The target is an antitoxin VbhA family protein from Paenibacillus.

Target sequence: MMGNHFEEMEKKRLEQNRKKQQDKETDAVRAVNNAKASLEIDGMKVSEETEAIMLKYAKGELTEQQVLELIKPKPGKTD

Starting antibody Fv, with heavy (HC) and light (LC) chains each numbered sequentially: VH: EVQLLESGGGLEQPGGSLRLSCVVSGFSISSVSMNWVRQAPGKGLEWVAIISKDGSKKYHADSVKGRFTISRDDSKNTLFLQMNNLRAEDTAVYYCTTTLRTEGKTAENFWGQGTLVTVSS VL: DIVMTQSPLSLPVSPGEPASISCRSTQSLQIIIMNLLDWYLQKPGQSPQLLIYLASKRFSGVPDRFSGSGSGTYFTLKISRVEAEDFGVYYCVQTFYPQRTFGQGTKLEIK

Here is the predicted structure of the unmutated complex.
């Protein structure tokens, strides 16, 4: 009897957490798509690699320092 | 010398139409996205519309969506704004301008001098 | 829509003094380390001219007394020593979406 109450409470917490994560991911994808459109209309190229980095950062899966290491300028690149 | 010259402004009645042109010289518009930005008398800047350099994407401010249409003719180096169903709040100076373009180490951004549109009974 | 709010709307200043103008957005304008915000100056009777792009980069020919800073939702334009040619209306604009939005403007005027 007491174990059922704890299991029910934990199930509700997991469902709320799952919904919050799904909402965060949807918002991140929308923001990245809009920003990509704006960058491209300004003449900037957004590679698939760059887009993936943008998405991971918007989701909170990368730190700012990890992003800086991934986007370091390569020979021949400009602003 | 780069020059952006807007024309086609004037006095119109509510519900009327105007077509603005921006003829560009000294610079090929095919290499850049183009905007219309307006400024009501004594007021701030308001973005109106943008068209991509290949013309495939067009965006309009909500205040003009469905009434105004941005377009370009790169063979004539000319930007257009078709303005339909005009309202008093459309009264403004209309500027054409480029997006920021970076080539090599130099950034470029050009504005015209504007054309006045007055919508009044 | 992203709303851009400038402060102050009017900034009286004497030549030789510093000036600071702020711009706040209702959403983050940051993509990774880039901040998609530009600053323009409109001098009396003239078309707008670009000063700063990507929040902090000076446009060609802009004196180094102009500097931009900030990230996310809050940005600042500073003039270290205001000169006579700097008076006019300053605008921020977000370029995070293709649908651009300007701030309402800050009039820098002689005290």
């Amino acid at each position: 009897m007491m174990g059922n109450h704890f299991e029910e409470m934990e199930k509700k917490r997991l469902e709320q957490n799952r919904k919050k994560q799904q909402d965060k991911e949807t918002d991140a994808v929308r923001a990245v798509n809009n920003a990509k459109a704006s960058l491209e209309i300004d003449g900037m190229k957004v590679s698939e690699e760059t887009e993936a980095i943008m998405l991971k950062y918007a989701k909170g899966e990368l730190t700012e320092q990890q992003v800086l290491e991934l986007i370091k300028p390569k020979p021949g690149k400009t602003d | 010398e780069v020059q952006l010259l807007e024309s086609g402004g004037g006095l119109e009645q509510p519900g009327g139409s105007l077509r603005l042109s921006c003829v560009v010289s000294g610079f090929s518009i095919s290499s850049v996205s183009m905007n219309w930005v307006r400024q009501a008398p004594g007021k701030g800047l308001e973005w109106v519309a943008i068209i991509s350099k290949d013309g495939s994407k067009k965006y309009h401010a909500d205040s003009v969506k469905g009434r105004f249409t941005i377009s370009r003719d790169d063979s004539k180096n000319t930007l257009f704004l078709q303005m339909n169903n005009l309202r008093a709040e459309d009264t403004a100076v209309y500027y054409c301008t480029t997006t920021l373009r970076t080539e090599g180490k130099t950034a470029e951004n050009f504005w015209g001098q504007g054309t006045l549109v007055t919508v009044s009974s | 829509d992203i709303v851009m709010t400038q402060s102050p709307l009017s900034l009286p200043v004497s030549p030789g003094e510093p000036a600071s103008i702020s711009c706040r957005s209702t959403q983050s304008l940051q993509i990774i380390i880039m901040n998609l915000l530009d600053w323009y100056l409109q001098k009396p009777g003239q078309s707008p001219q670009l000063l700063i792009y990507l929040a902090s980069k000076r446009f060609s020919g802009v004196p180094d007394r102009f500097s931009g800073s900030g990230s996310g939702t809050y940005f600042t334009l500073k003039i270290s020593r205001v000169e006579a040619e700097d008076f006019g209306v300053y605008y921020c604009v977000q370029t995070f979406y293709p649908q651009r939005t300007f701030g309402q403007g800050t009039k820098l005027e002689i005290k």

All structures and effects here are computed, not measured, and come from comparing predicted interfaces.

## Step 1: LC 34 and 97

LC M34L+Y97N is a predicted gain for binding and becomes the current lead. The tyrosine only packed against target N34, whereas the asparagine's small amide adds a hydrogen bond. LC L34 reaches target L39 less well than methionine did, so the new bond is the likelier cause, though neither mutation is tested alone.

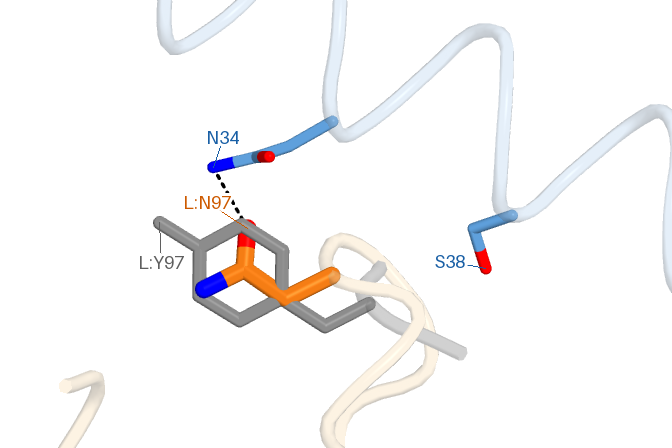
LC Y97N beside target N34 and S38, with the old side chain gray, the new one orange and target residues blue. Only one of the repeated predictions is pictured each time, with dashes for its possible hydrogen bonds; the text follows the consensus of the predictions, so the two can differ.

## Step 2: LC 34

Carrying LC L34V, the binder is essentially unchanged in predicted binding, and the lead stands. Leucine only grazes target L39, and the shorter valine makes no steady contact, suggesting that this touch contributes little.

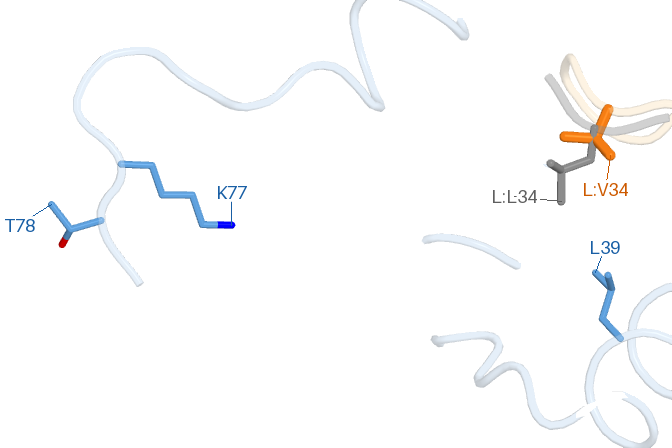
LC L34V with target L39, K77 and T78.

## Step 3: HC 33

Predicted binding strength for HC S33D is lower than for the current lead, so it is dropped. Serine packs against target I41 and hydrogen-bonds to its backbone. The variant cannot be placed reliably, but a carboxylate is plausibly a poor replacement for a hydroxyl beside that hydrophobic side chain.

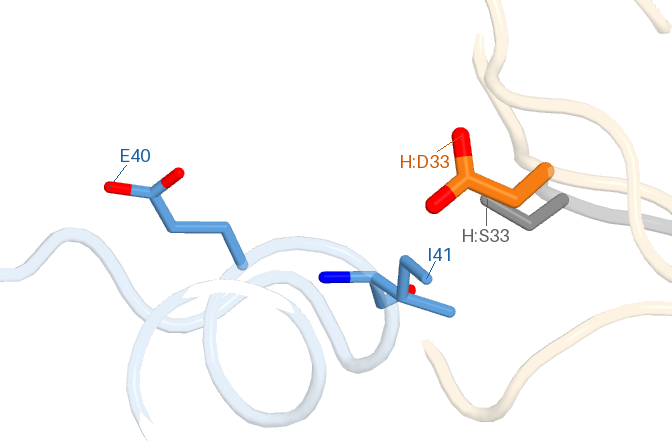
HC S33D with target E40 and I41.

## Step 4: HC 50, LC 31 and 34

HC I50L + LC I31F+L34V is likely neutral for binding and is not kept. HC L50 still packs on target I41, while LC F31 extends the contact with target A35 and M54 to L39 and V46. LC V34 again loses its touch. Around target I41, HC T99 and LC P98 move in as HC S33 and S52 lose their packing, so gains and losses may cancel.

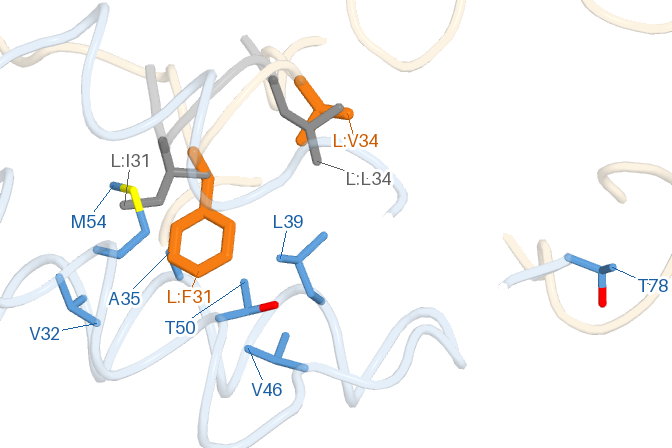
LC I31F+L34V with target residues including A35, L39, V46 and M54.

## Step 5: LC 100

LC R100H is a predicted loss for binding, and the arginine stays. Its guanidinium both hydrogen-bonds to target S38 and forms a salt bridge with D42. Histidine, shorter and mostly uncharged, probably cannot do both, and the modelled binding mode becomes uncertain.

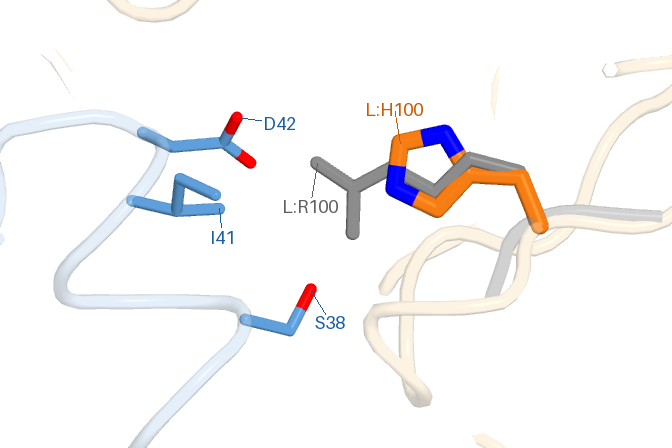
LC R100H, laid onto the earlier design's pose, with target S38, I41 and D42.

## Step 6: HC 59

With HC Y59L, the binder is predicted to be impaired relative to the current lead, which stands. The tyrosine packs against target I41. Leucine yields no dependable complex, so I infer that the ring's reach or flat face matters beyond simple hydrophobicity.

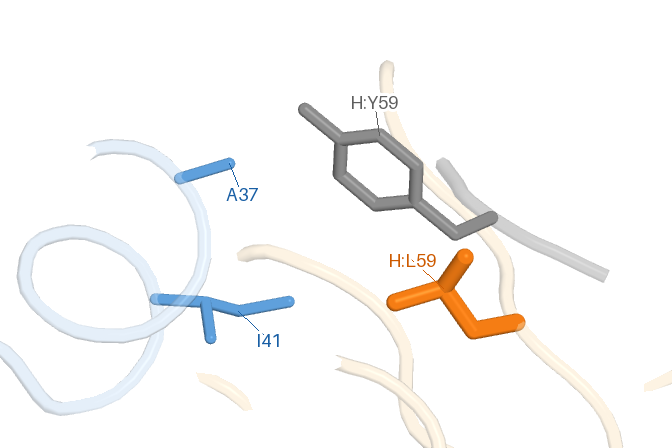
HC Y59L with target A37 and I41.

## Step 7: LC 33 and 97

Binding for LC I33V+N97Q is computed to be weaker than the current lead's, and both mutations are discarded. Valine trims the side chain resting on target L68, while glutamine lengthens the one bonded to target N34. Either could spoil the fit, and the structure is too uncertain to say which.

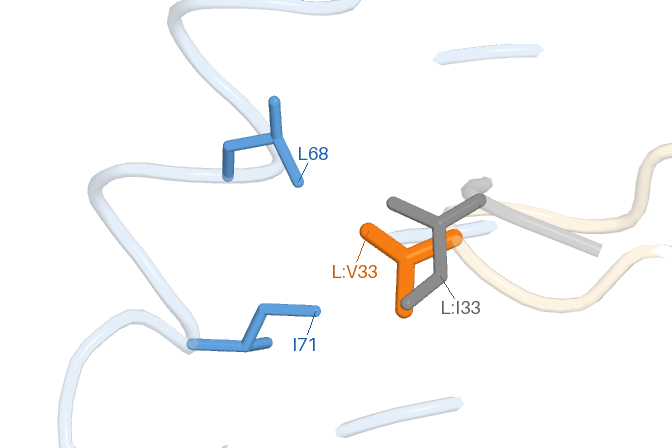
LC I33V with target L68 and I71.

## Step 8: HC 33, LC 31 and 100

HC S33G + LC I31L+R100I is likely detrimental to binding and is not adopted. It removes the hydroxyl at target I41, reshapes the side chain on target A35 and M54, and takes away the arginine serving S38 and D42. No convincing pose emerges. The lost polar groups are natural suspects, but the effects cannot be separated.

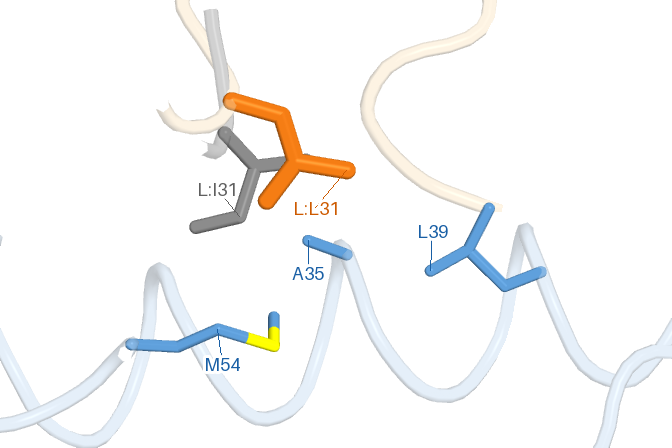
LC I31L with target A35, L39 and M54.

## Step 9: LC 54 and 100

LC L54I+R100G is a loss for predicted binding, leaving the lead as it is. LC L54 has no steady target contact, whereas glycine at LC 100 has no side chain to offer target S38 or D42. That probably explains the poorly defined complex, in line with step 5.

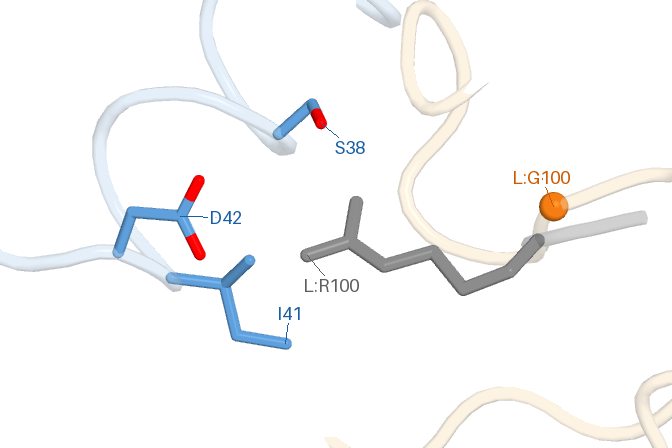
LC R100G with target S38, I41 and D42.

## Step 10: LC 32, 36 and 55

Carrying LC I32N+L36I+A55L, the binder is about unchanged in modelled binding, so the lead stands. LC N32 keeps target V67 but trades M54 for Y57, and nearby LC Q30 gains a hydrogen bond to that tyrosine. LC I36 still packs on target L39, and LC 55 stays out of contact. In this combination, a polar residue is tolerated at LC 32.

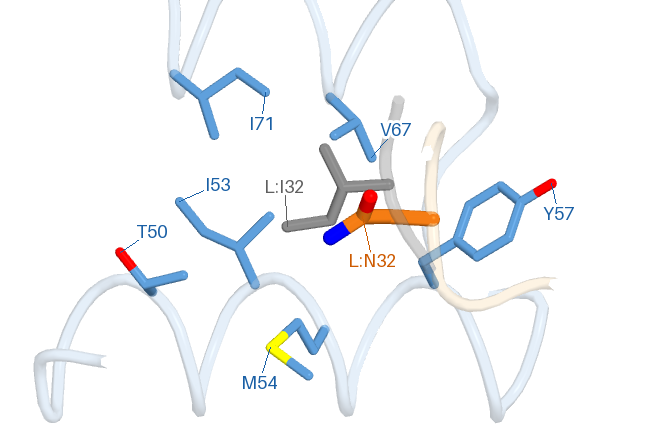
LC I32N with target residues including M54, Y57 and V67.

## Step 11: HC 53, LC 34 and 97

Predicted binding for HC K53R + LC L34M+N97Y falls below the current lead's, and the variant is set aside. This undoes step 1 and alters an HC residue with no steady target contact. The pose is unreliable, but giving up the hydrogen bond to target N34 would fit the decline.

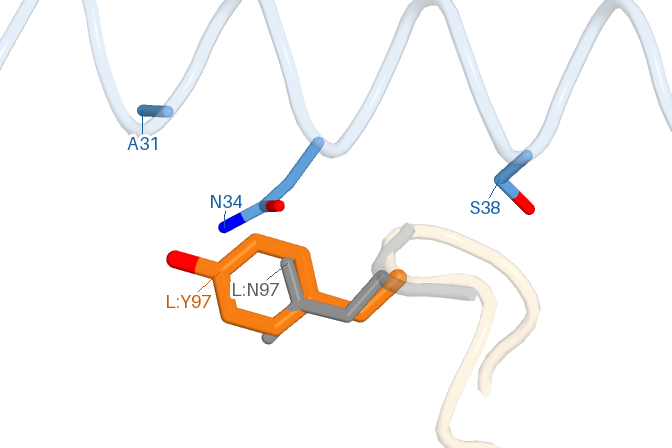
LC N97Y with target A31, N34 and S38.

## Step 12: LC 53

LC Y53F is likely neutral for binding and is not carried forward. Neither ring at this framework position contacts the target steadily, so the hydroxyl appears dispensable.

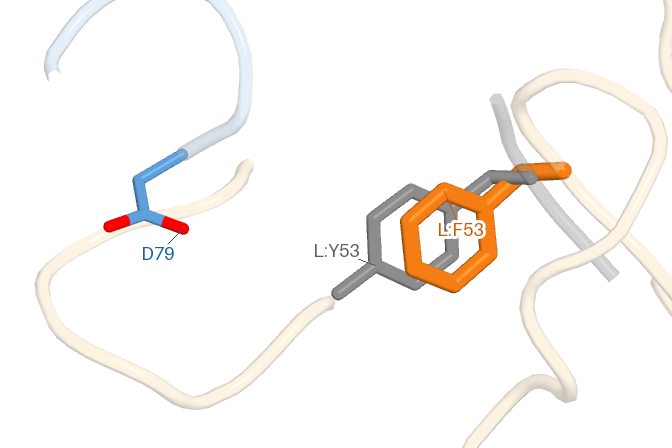
LC Y53F with target D79.

## Step 13: LC 31, 36 and 95

LC I31L+L36H+T95V is a predicted loss for binding and is dropped, with no trustworthy pose to inspect. Histidine puts a polar ring where leucine packed on target L39, and LC 31 changes shape against target A35 and M54. LC T95 bonds to target S38 through its backbone, which valine could in principle preserve. Any of the three may contribute.

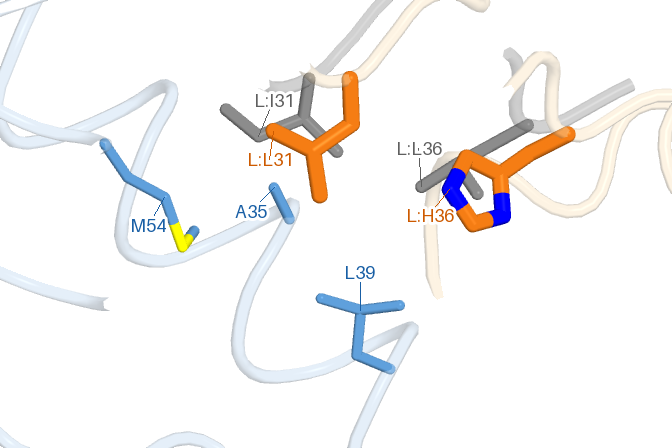
LC I31L+L36H with target A35, L39 and M54.

## Step 14: LC 96

With LC F96Y, the binder is impaired in predicted binding, so phenylalanine stays. Its ring lies against target A31 and A35. A single added hydroxyl leaves the docking uncertain, perhaps because this small apolar patch offers it neither room nor a partner.

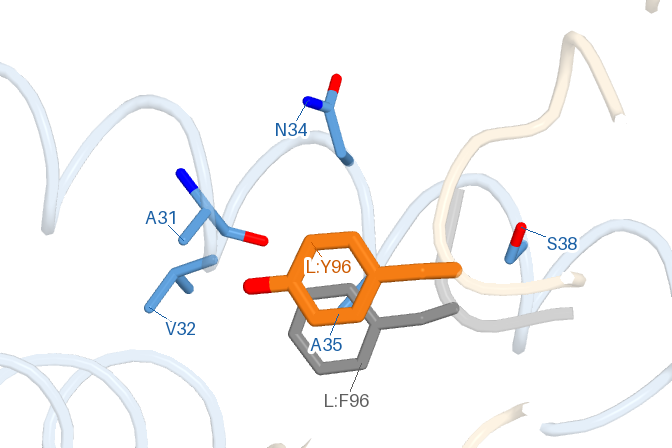
LC F96Y with target A31, V32, N34, A35 and S38.

## Step 15: LC 32

Predicted binding strength for LC I32T is far higher than for the current lead, which it replaces. Threonine keeps isoleucine's contacts with target M54 and V67 and adds I53 and Y57. LC Q30 now packs on target Y57 and hydrogen-bonds to both Y57 and E64. The smaller side chain seems to let the loop settle against these helices. Asparagine brought only part of this network in step 10, so polarity alone is probably not enough.

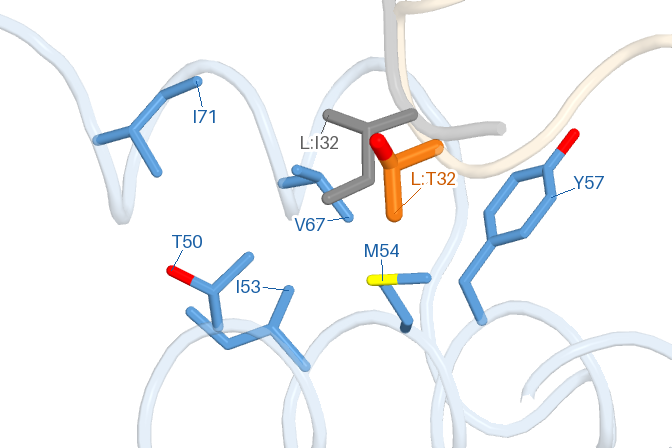
LC I32T with target residues including I53, M54, Y57 and V67.

## Step 16: HC 100 and 108, LC 59

HC L100D+E108K + LC F59Y is likely beneficial for binding and becomes the current lead. HC D100 only brushes target D42 and G43, much as leucine brushed D42, and the other two positions make no steady contact. The new interactions come from neighbours: HC T99 and R101 pack on target D42, and R101 forms a backbone-to-backbone hydrogen bond with it. CDR-H3 apparently seats better, though no single mutation can be credited.

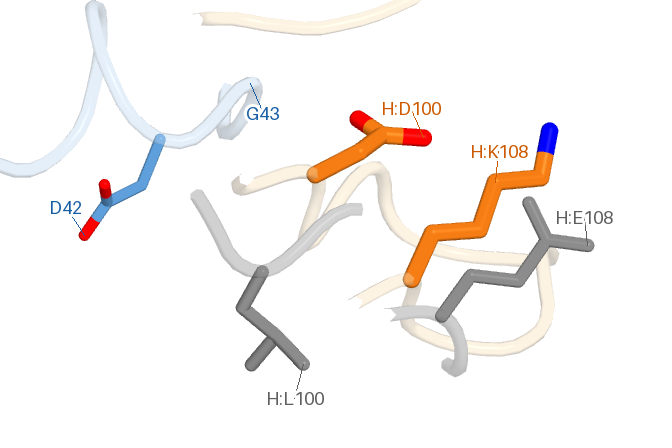
HC L100D+E108K with target D42 and G43.

## Step 17: HC 101, LC 36 and 100

HC R101L + LC L36I+R100K is a large predicted loss for binding, and the lead stands. HC L101 retains the backbone bond to target D42 and the packing on D42 and M44, and LC I36 still meets target L39. LC K100, however, loses both the S38 hydrogen bond and the D42 salt bridge, and HC T99 slips off D42. The lysine is the likeliest cause, suggesting that positive charge cannot stand in for arginine's reach and geometry.

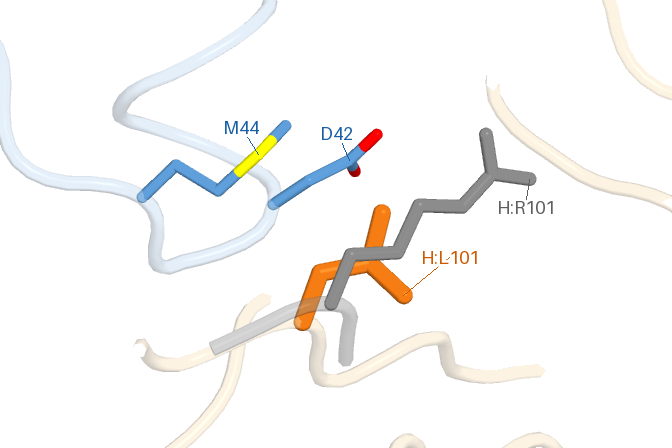
HC R101L with target D42 and M44.

## Step 18: LC 32, 95 and 96

Carrying LC T32V+T95A+F96V, the binder is greatly impaired in predicted binding relative to the current lead, and the variant is dropped. LC V32 keeps target V67 and reaches I71 but leaves I53, M54 and Y57, and LC Q30 lets go of Y57 too. LC V96 only skims the helix that phenylalanine packed against, while LC A95 retains the backbone bond to target S38. HC R101 gains a salt bridge to target D42, but HC T102 loses its bond to the G43 backbone. Both valines are suspects. Since valine matches threonine in size, the hydroxyl at LC 32 may matter.

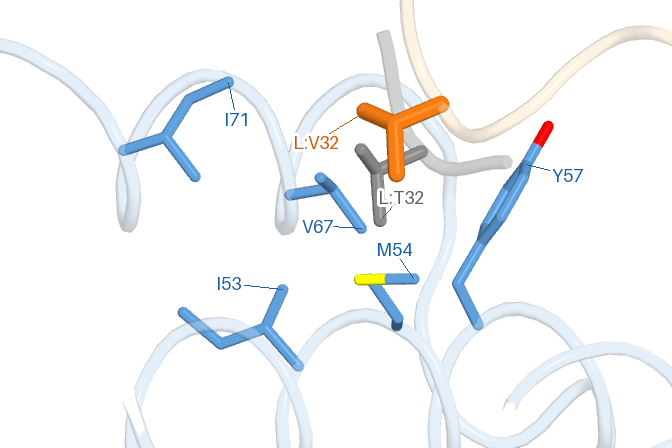
LC T32V with target I53, M54, Y57, V67 and I71.

## What the target wants

The best design is the lead from step 16, carrying HC L100D+E108K and LC I32T+M34L+F59Y+Y97N. Its interface is confidently modelled, and it is predicted to bind far better than the start.

Final sequence: VH: EVQLLESGGGLEQPGGSLRLSCVVSGFSISSVSMNWVRQAPGKGLEWVAIISKDGSKKYHADSVKGRFTISRDDSKNTLFLQMNNLRAEDTAVYYCTTTDRTEGKTAKNFWGQGTLVTVSS VL: DIVMTQSPLSLPVSPGEPASISCRSTQSLQITILNLLDWYLQKPGQSPQLLIYLASKRYSGVPDRFSGSGSGTYFTLKISRVEAEDFGVYYCVQTFNPQRTFGQGTKLEIK

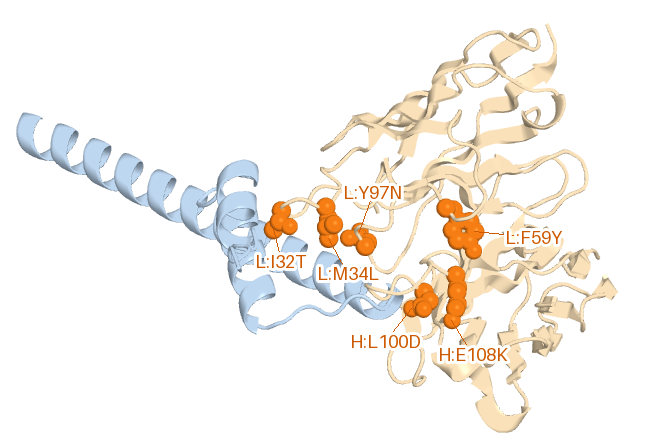
The whole final complex, with the target pale blue, the binder pale orange and side chains that differ from the start as orange spheres.

The predictions favor precise polar partners along the target's N34 to D42 helix: arginine at LC 100 for S38 and D42, the LC 95 backbone for S38, and probably asparagine at LC 97 for N34. Target I41 is best cradled by HC S33, I50, S52 and Y59, with CDR-H3 lying along D42 to M44.

On the apolar surface, they favor phenylalanine at LC 96 over target A31 and A35, and hydrophobic side chains at LC 31, 33 and 36 against M54, L68 and L39, respectively. LC 32 does best as a small, hydroxyl-bearing threonine, with LC Q30 bonding to target Y57 and E64.

They argue against replacing LC R100, putting aspartate at HC 33, swapping the HC 59 ring for leucine, or adding a hydroxyl at LC 96. Conservative changes at LC 34 and 53 make little predicted difference.